The binder, a nanobody, covered a surface of the ribonuclease P protein component from Phycisphaerae where a helix runs beside a proline-rich stretch and a short loop leading into a strand. That surface offered nonpolar rings and aliphatic side chains, with charged residues toward the end of the helix.

Target sequence: MRVRNAPGFRAAYDAGVSVRTGPLVVYACPAPPGVVDGPRLGLSVPRRVGNAVRRNRVKRRLREAFRLERPDLPRGYDLVVNVRPHVPLTVPEYRQRLMRAAETLDQRWTKRLRAREPDEPSEPDGRPGR

Starting nanobody: QVQLVESGGGLVQAGGSLRLSCAASGYTSGIKRYGWFRQAPGKEREGVAAMYTGGDLTLYADSVKGRFTISRDKGKNTVYLQMDSLKPEDTATYYCAAAYSYFGYGGYDHWGQGTQVTVSS

This is the structural model for those sequences.
Amino acid sequence: MRVRNAPGFRAAYDAGVSVRTGPLVVYACPAPPGVVDGPRLGLSVPRRVGNAVRRNRVKRRLREAFRLERPDLPRGYDLVVNVRPHVPLTVPEYRQRLMRAAETLDQRWTKRLRAREPDEPSEPDGRPGR
Amino acid sequence: QVQLVESGGGLVQAGGSLRLSCAASGYTSGIKRYGWFRQAPGKEREGVAAMYTGGDLTLYADSVKGRFTISRDKGKNTVYLQMDSLKPEDTATYYCAAAYSYFGYGGYDHWGQGTQVTVSS
């Protein structure tokens, strides 16, 4: 997957919900409903991260980490990862950082939306949905 | 238990407008998200619009952005889809859906039976 500035990047940056985990700054925003169910990934790996070989290694490992982790990530987001200068991490470490970041971002989005509910339910009727 | 009933579908000429309604009844106080989906014959169901009860956040598929508007009447537990500048490609059965979660691992928990929209050229 090639990293580009796209409408999804702008939406994620404008929402202002992000977390830093080591060399990664991860942004999240709700994904458009016409997109596949599950998170999408945008990568920004600027030249200051390293030469082309290093940048491509980081991109490849992050994309692989995302592919492997995606089934376990919170759904309904576009994720944008801004990469800071660092020695490339292993795929397992990128997986762990992506998972932790995504969980934190999901909690923040949930809290943000819940705090803006005009009328919180007091008690459900107690019946499970089907 | 939530029940969702769509209405407002019909036949319309290209360039015309329709407004779909989705009446929610039963346990509605826990709903966090509403969505509109559509399915044309021989095609997969696709998301069209979504709305989150917190923050009045709305989202649209690229194919309908600028033409369709999702909205909600909180007092009536009714969600609307205003469809303007309709195209023959918008012909489909439209479904309303609701979820008790904003995000996370669940999809939409409840679905309506659908309402037909046909756009003639």
């Amino acid at each position: 997957m090639r990293v580009r500035n796209a409408p999804g990047f702008r939406a994620a940056y404008d929402a202002g919900v992000s977390v830093r985990t080591g060399p990664l700054v991860v942004y999240a925003c709700p994904a458009p409903p016409g997109v596949v169910d599950g998170p999408r990934l945008g990568l920004s790996v600027p030249r200051r991260v390293g030469n082309a070989v290093r940048r491509n290694r980081v991109k490849r490992r992050l994309r692989e980490a995302f592919r492997l982790e995606r089934p376990d990530l919170p759904r309904g987001y576009d994720l944008v990862v801004n990469v800071r200068p660092h020695v490339p991490l292993t795929v397992p470490e990128y997986r762990q950082r992506l998972m932790r970041a995504a969980e934190t971002l999901d909690q923040r989005w949930t809290k943000r939306l819940r705090a803006r509910e005009p009328d919180e339910p007091s008690e459900p009727d107690g019946r499970p949905g089907r | 238990q939530v029940q969702l009933v769509e209405s407002g579908g019909g036949l319309v000429q290209a360039g015309g407008s329709l407004r779909l309604s989705c009446a929610a009844s039963g346990y509605t106080s826990g709903i966090k998200r509403y969505g509109w989906f559509r399915q044309a014959p021989g095609k997969e169901r696709e998301g069209v619009a979504a709305m989150y009860t917190g923050g009045d956040l709305t989202l649209y598929a690229d194919s309908v952005k600028g033409r369709f508007t999702i909205s909600r009447d909180k007092g009536k537990n009714t969600v609307y889809l205003q469809m303007d500048s309709l195209k023959p490609e918008d012909t489909a059965t439209y479904y309303c859906a609701a979820a008790y979660s904003y995000f996370g691992y669940g999809g939409y928990d409840h679905w309506g039976q659908g309402t037909q929209v046909t756009v003639s050229s």

All structures and binding outcomes here were predicted by computer, and none was measured. Residues are numbered sequentially along each chain, without an antibody numbering scheme.

In the starting model, the nanobody's CDR2 lay across the target's prolines and helix, while CDR3 met the helix and the neighbouring loop and strand. Each candidate was made from the best design so far, called the reference, and compared with it.

With Y102N, in CDR3, the nanobody was expected to be a far weaker binder. The tyrosine had rested against target T110, L113, R114 and E117 and hydrogen-bonded to E117, whereas the candidate could not be placed reliably. Asparagine can form hydrogen bonds too, but probably could not replace the ring's broad contact with the helix.

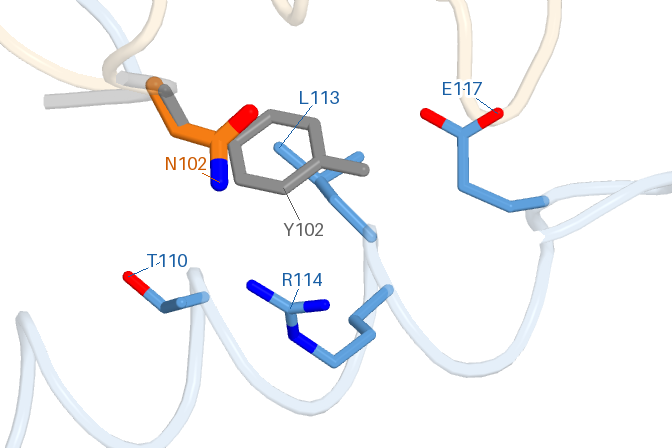
Y102N laid onto the reference pose, with the old side chain in gray, the new one in orange and target T110, L113, R114 and E117 in blue. Dashes in these pictures mark polar contacts in a single prediction; the text follows the consensus of the predictions, so the two can differ.

K32F, in CDR1, came out far behind in the prediction. The lysine had formed a salt bridge with target E120, despite lying near the like-charged R114. Phenylalanine left the binding mode uncertain, perhaps because it removed that bridge and put a nonpolar ring among charges.

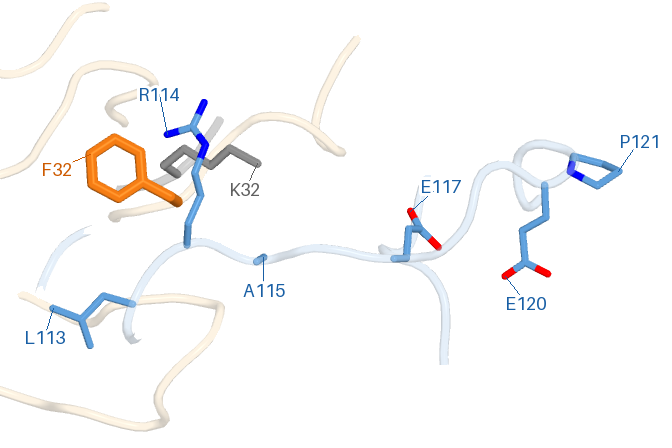
K32F near target R114, E117 and E120.

The CDR2 edit L59M was predicted to be roughly neutral and was not kept. Leucine had touched target P30 and P33, and methionine touched P30 and P32, apparently an even exchange of nonpolar contacts.

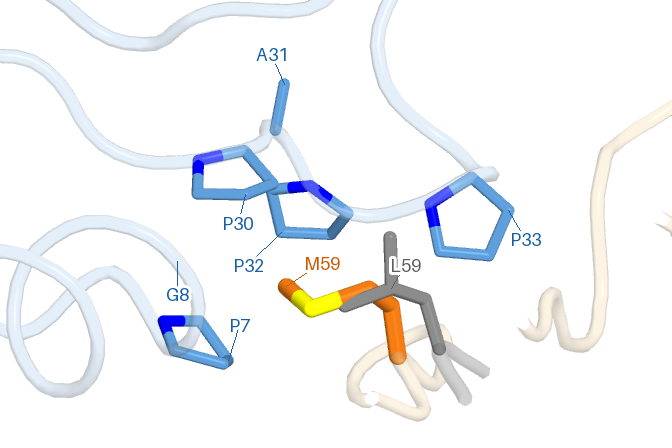
L59M beside target P30, A31, P32 and P33.

L59I made the modelled interaction stronger and entered the reference. Isoleucine retained leucine's contacts with target P30 and P33 and also reached P32. Its side chain branches closer to the backbone, a shape that may have suited the proline rings in this particular background.

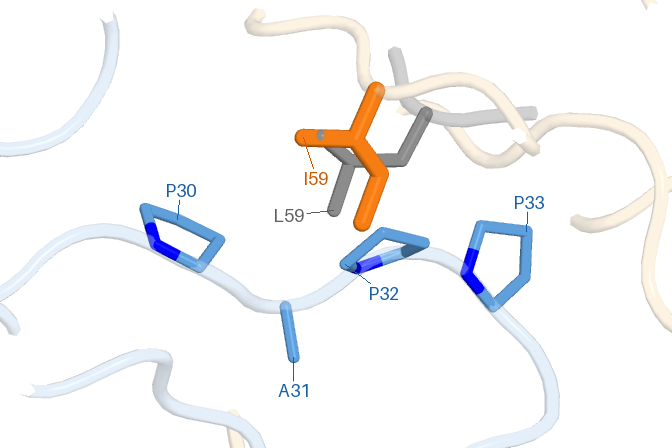
L59I with the target stretch from P30 to P33.

L57I, also in CDR2, was far inferior by the score. In the reference, the leucine leaned on target L113, but with isoleucine no dependable pose emerged. Since the two are similarly hydrophobic, shape was the likelier cause.

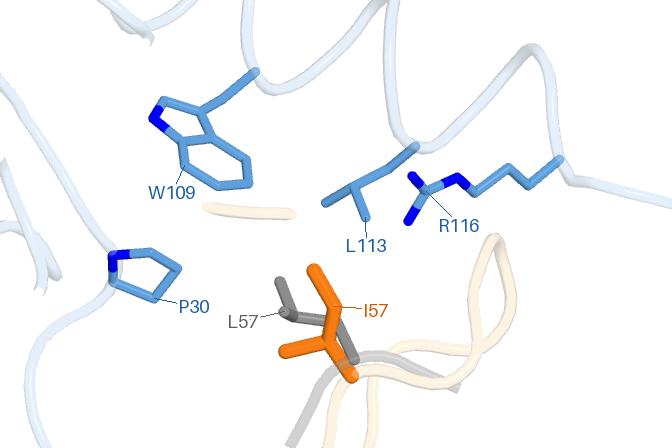
L57I among target P30, W109, L113 and R116.

Y108F, in CDR3, was predicted to be strongly deleterious. The tyrosine had no persistent contact with the target, yet removing its hydroxyl left the complex poorly defined. The interface contacts did not explain this.

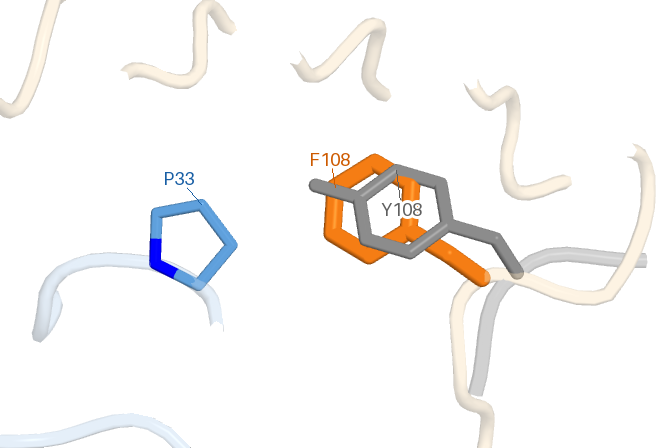
Y108F shown with target P33.

The modelled interaction became much weaker with Y52W. This CDR2 tyrosine had spanned target P30 and L113, linking the proline stretch to the helix. The tryptophan candidate had no trustworthy placement, suggesting that the larger ring system did not fit there.

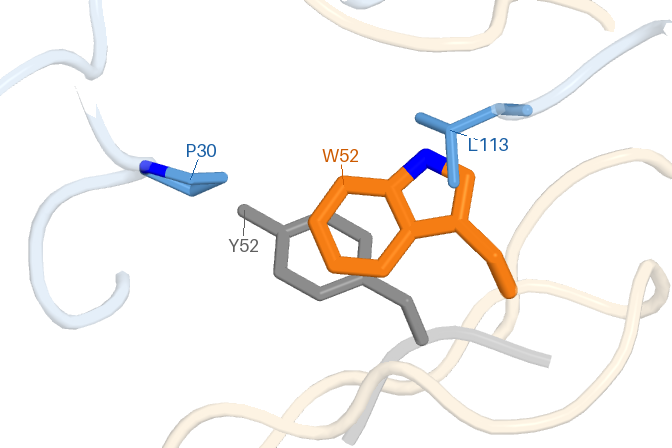
Y52W next to target P30 and L113.

A50L, in CDR2, came out ahead in the prediction and joined L59I in the reference. Both alanine and leucine contacted target P33, and the larger side chain may have filled the space beside that ring more fully. Elsewhere, the binder's framework residue K74 regained a contact with target P118 seen in the starting model.

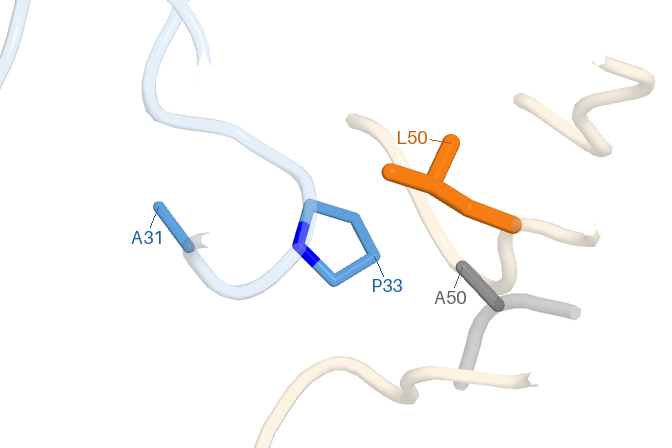
A50L beside target A31 and P33.

Tried again on this new reference, L57I was expected to give a weaker binder. Leucine now only grazed target P30 and L113, while isoleucine settled against L113. The penalty was milder than before, but these contacts did not account for it, and L57 stayed.

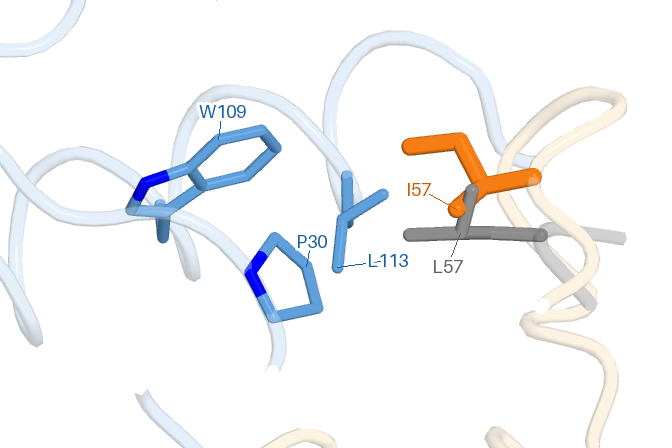
L57I in the A50L background, with target P30, W109 and L113.

A repeat of Y108F fell far behind in the prediction. Neither ring engaged the target steadily, but other contacts changed. Binder K32 gained a salt bridge to target E117 and binder L57 gained contact with P30, while the G54 backbone lost its hydrogen bond to target E117 and binder K74 left P118. The hydroxyl may therefore have mattered indirectly, by supporting the arrangement of the nanobody's loops.

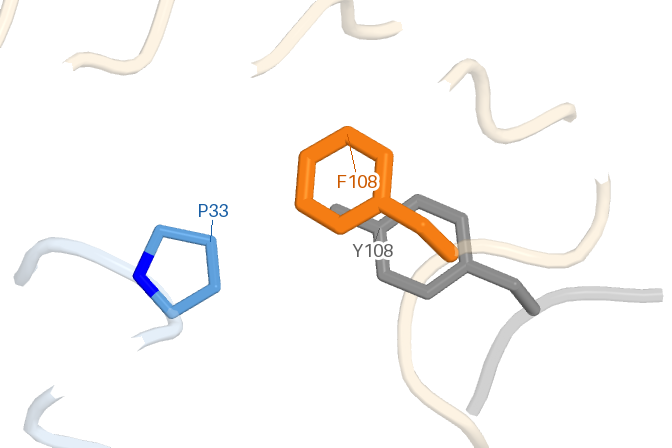
Y108F in the A50L background, with target P33.

The reversion I59L was superior by the score and was adopted, leaving A50L as the only difference from the start. Leucine touched just target P30, where isoleucine had also reached P32 and P33, so the contacts did not explain the gain. The preference had reversed once binder position 50 held leucine, which suggests that these positions shared space along the prolines.

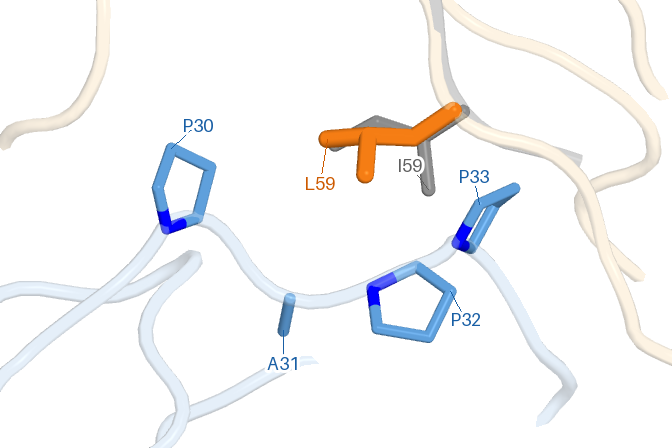
I59L facing target P30, A31, P32 and P33.

G55Y, in CDR2, greatly weakened the modelled interaction. Glycine had made a backbone-to-backbone hydrogen bond with target R116. Tyrosine instead lay against L113 and R116, the nanobody shifted, and binder T53 and G54 lost their hydrogen bonds to target E117. The absence of a side chain had probably allowed this turn to approach the helix closely.

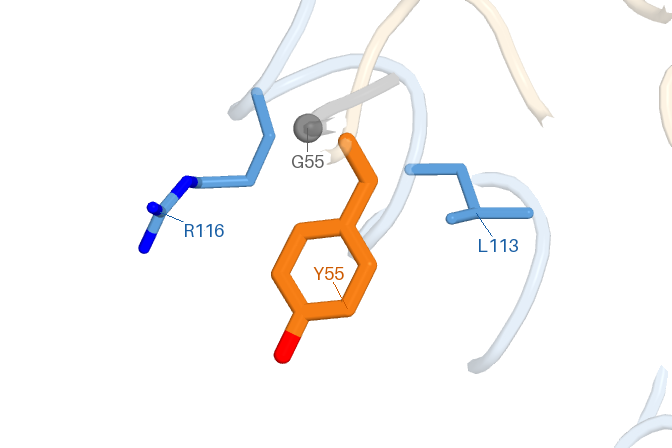
G55Y alongside target L113 and R116.

The candidate carrying F103Y was expected to be a much weaker binder. This CDR3 phenylalanine had nestled among target P30, G76, Y77, W109 and L113, and with tyrosine the model found no convincing arrangement. Burying a hydroxyl without a partner is costly, and this largely nonpolar site may also have lacked room for it.

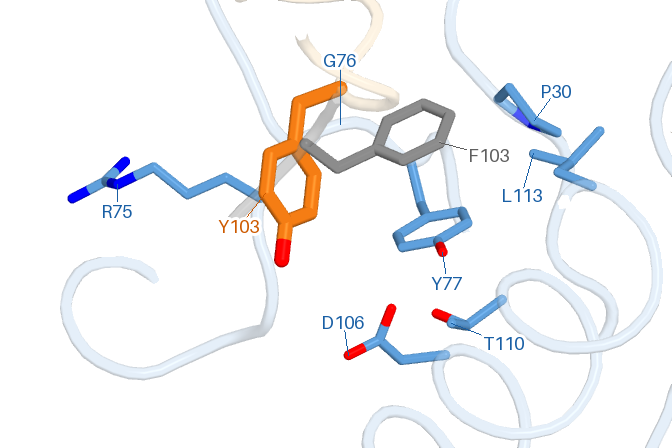
F103Y surrounded by target P30, G76, Y77, D106 and L113.

L59V+Y105D was predicted to be beneficial, and both edits passed into the reference. In CDR2, valine met target P32 and P33, whereas leucine had met P30. In CDR3, tyrosine had lain along target D72, L73 and P74, while aspartate only brushed R75. Valine may have fitted well beside binder L50, and a negative charge may have suited the nearby arginine, but neither edit was tested alone, so neither could be credited.

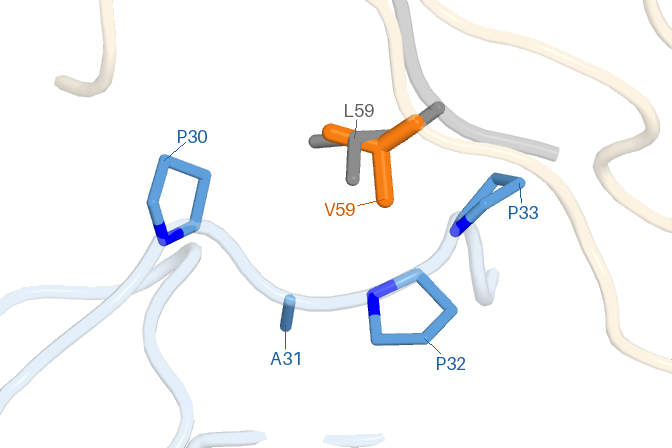
L59V, from L59V+Y105D, with target P30, A31, P32 and P33.

G55Y+Y102R was markedly inferior by the score. It replaced both the glycine bonded to the backbone of target R116 and the tyrosine lying on the helix and bonded to E117, and the resulting pose was unreliable. G55Y alone had already carried a large penalty, so the arginine's share could not be separated.

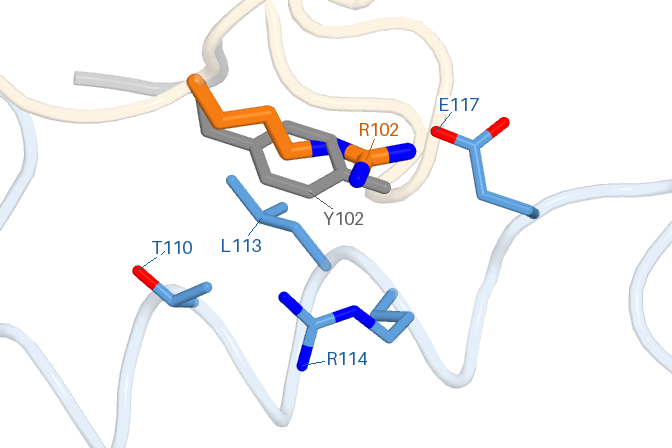
Y102R, from G55Y+Y102R, laid onto the reference pose by target T110, L113, R114 and E117.

Y102K left the nanobody far behind in the prediction. The tyrosine's contacts with target T110, L113, R114 and E117 gave way to an uncertain placement. Lysine could in principle pair with E117, but like asparagine it lacks a flat ring, which seemed to be what this part of the helix required.

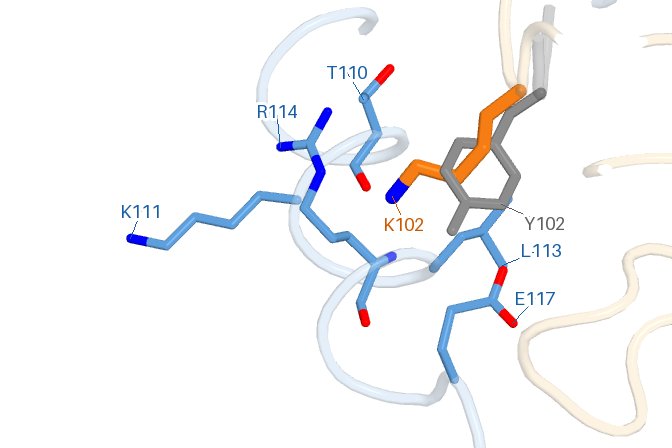
Y102K laid onto the reference pose by target T110, K111, L113, R114 and E117.

The best design overall was A50L+L59V+Y105D, which had a confidently modelled interface and was expected to be a far stronger binder than the start.

Its sequence: QVQLVESGGGLVQAGGSLRLSCAASGYTSGIKRYGWFRQAPGKEREGVALMYTGGDLTVYADSVKGRFTISRDKGKNTVYLQMDSLKPEDTATYYCAAAYSYFGDGGYDHWGQGTQVTVSS

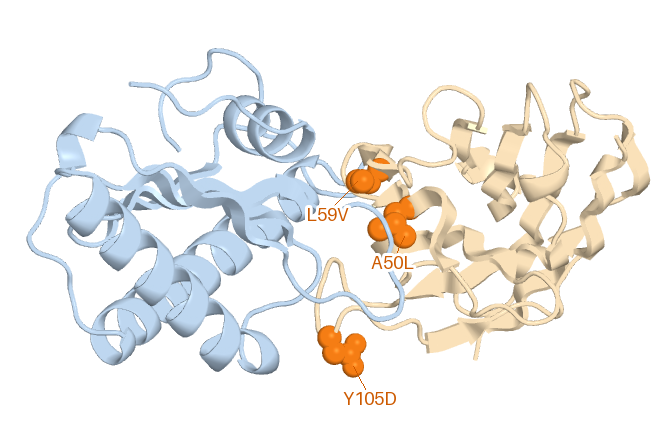
The whole final complex, with the target in pale blue, the binder in pale orange and the side chains from A50L+L59V+Y105D as orange spheres.

For this target, the predictions favored a binder built around closely fitted aromatics: Y102 along the helix with a hydrogen bond to target E117, F103 in the nonpolar site by target Y77 and W109, and Y52 across target P30 and L113. They also favored a compact CDR2 turn, with binder T53 and G54 bonding to target E117, binder G55 to the R116 backbone, and leucine at 57 beside target L113.

The room for improvement lay mainly opposite the target's prolines, where the predictions favored leucine at binder position 50 and a branched aliphatic residue at 59, chosen together with its neighbours. Position 105 did not need a ring, at least alongside V59. The changes to avoid were removing the ring at 102, enlarging it at 52, adding a hydroxyl at 103, adding bulk at 55, and putting isoleucine at 57 or phenylalanine at 32. Binder Y108 was also best left with its hydroxyl, even though it made no steady contact with the target.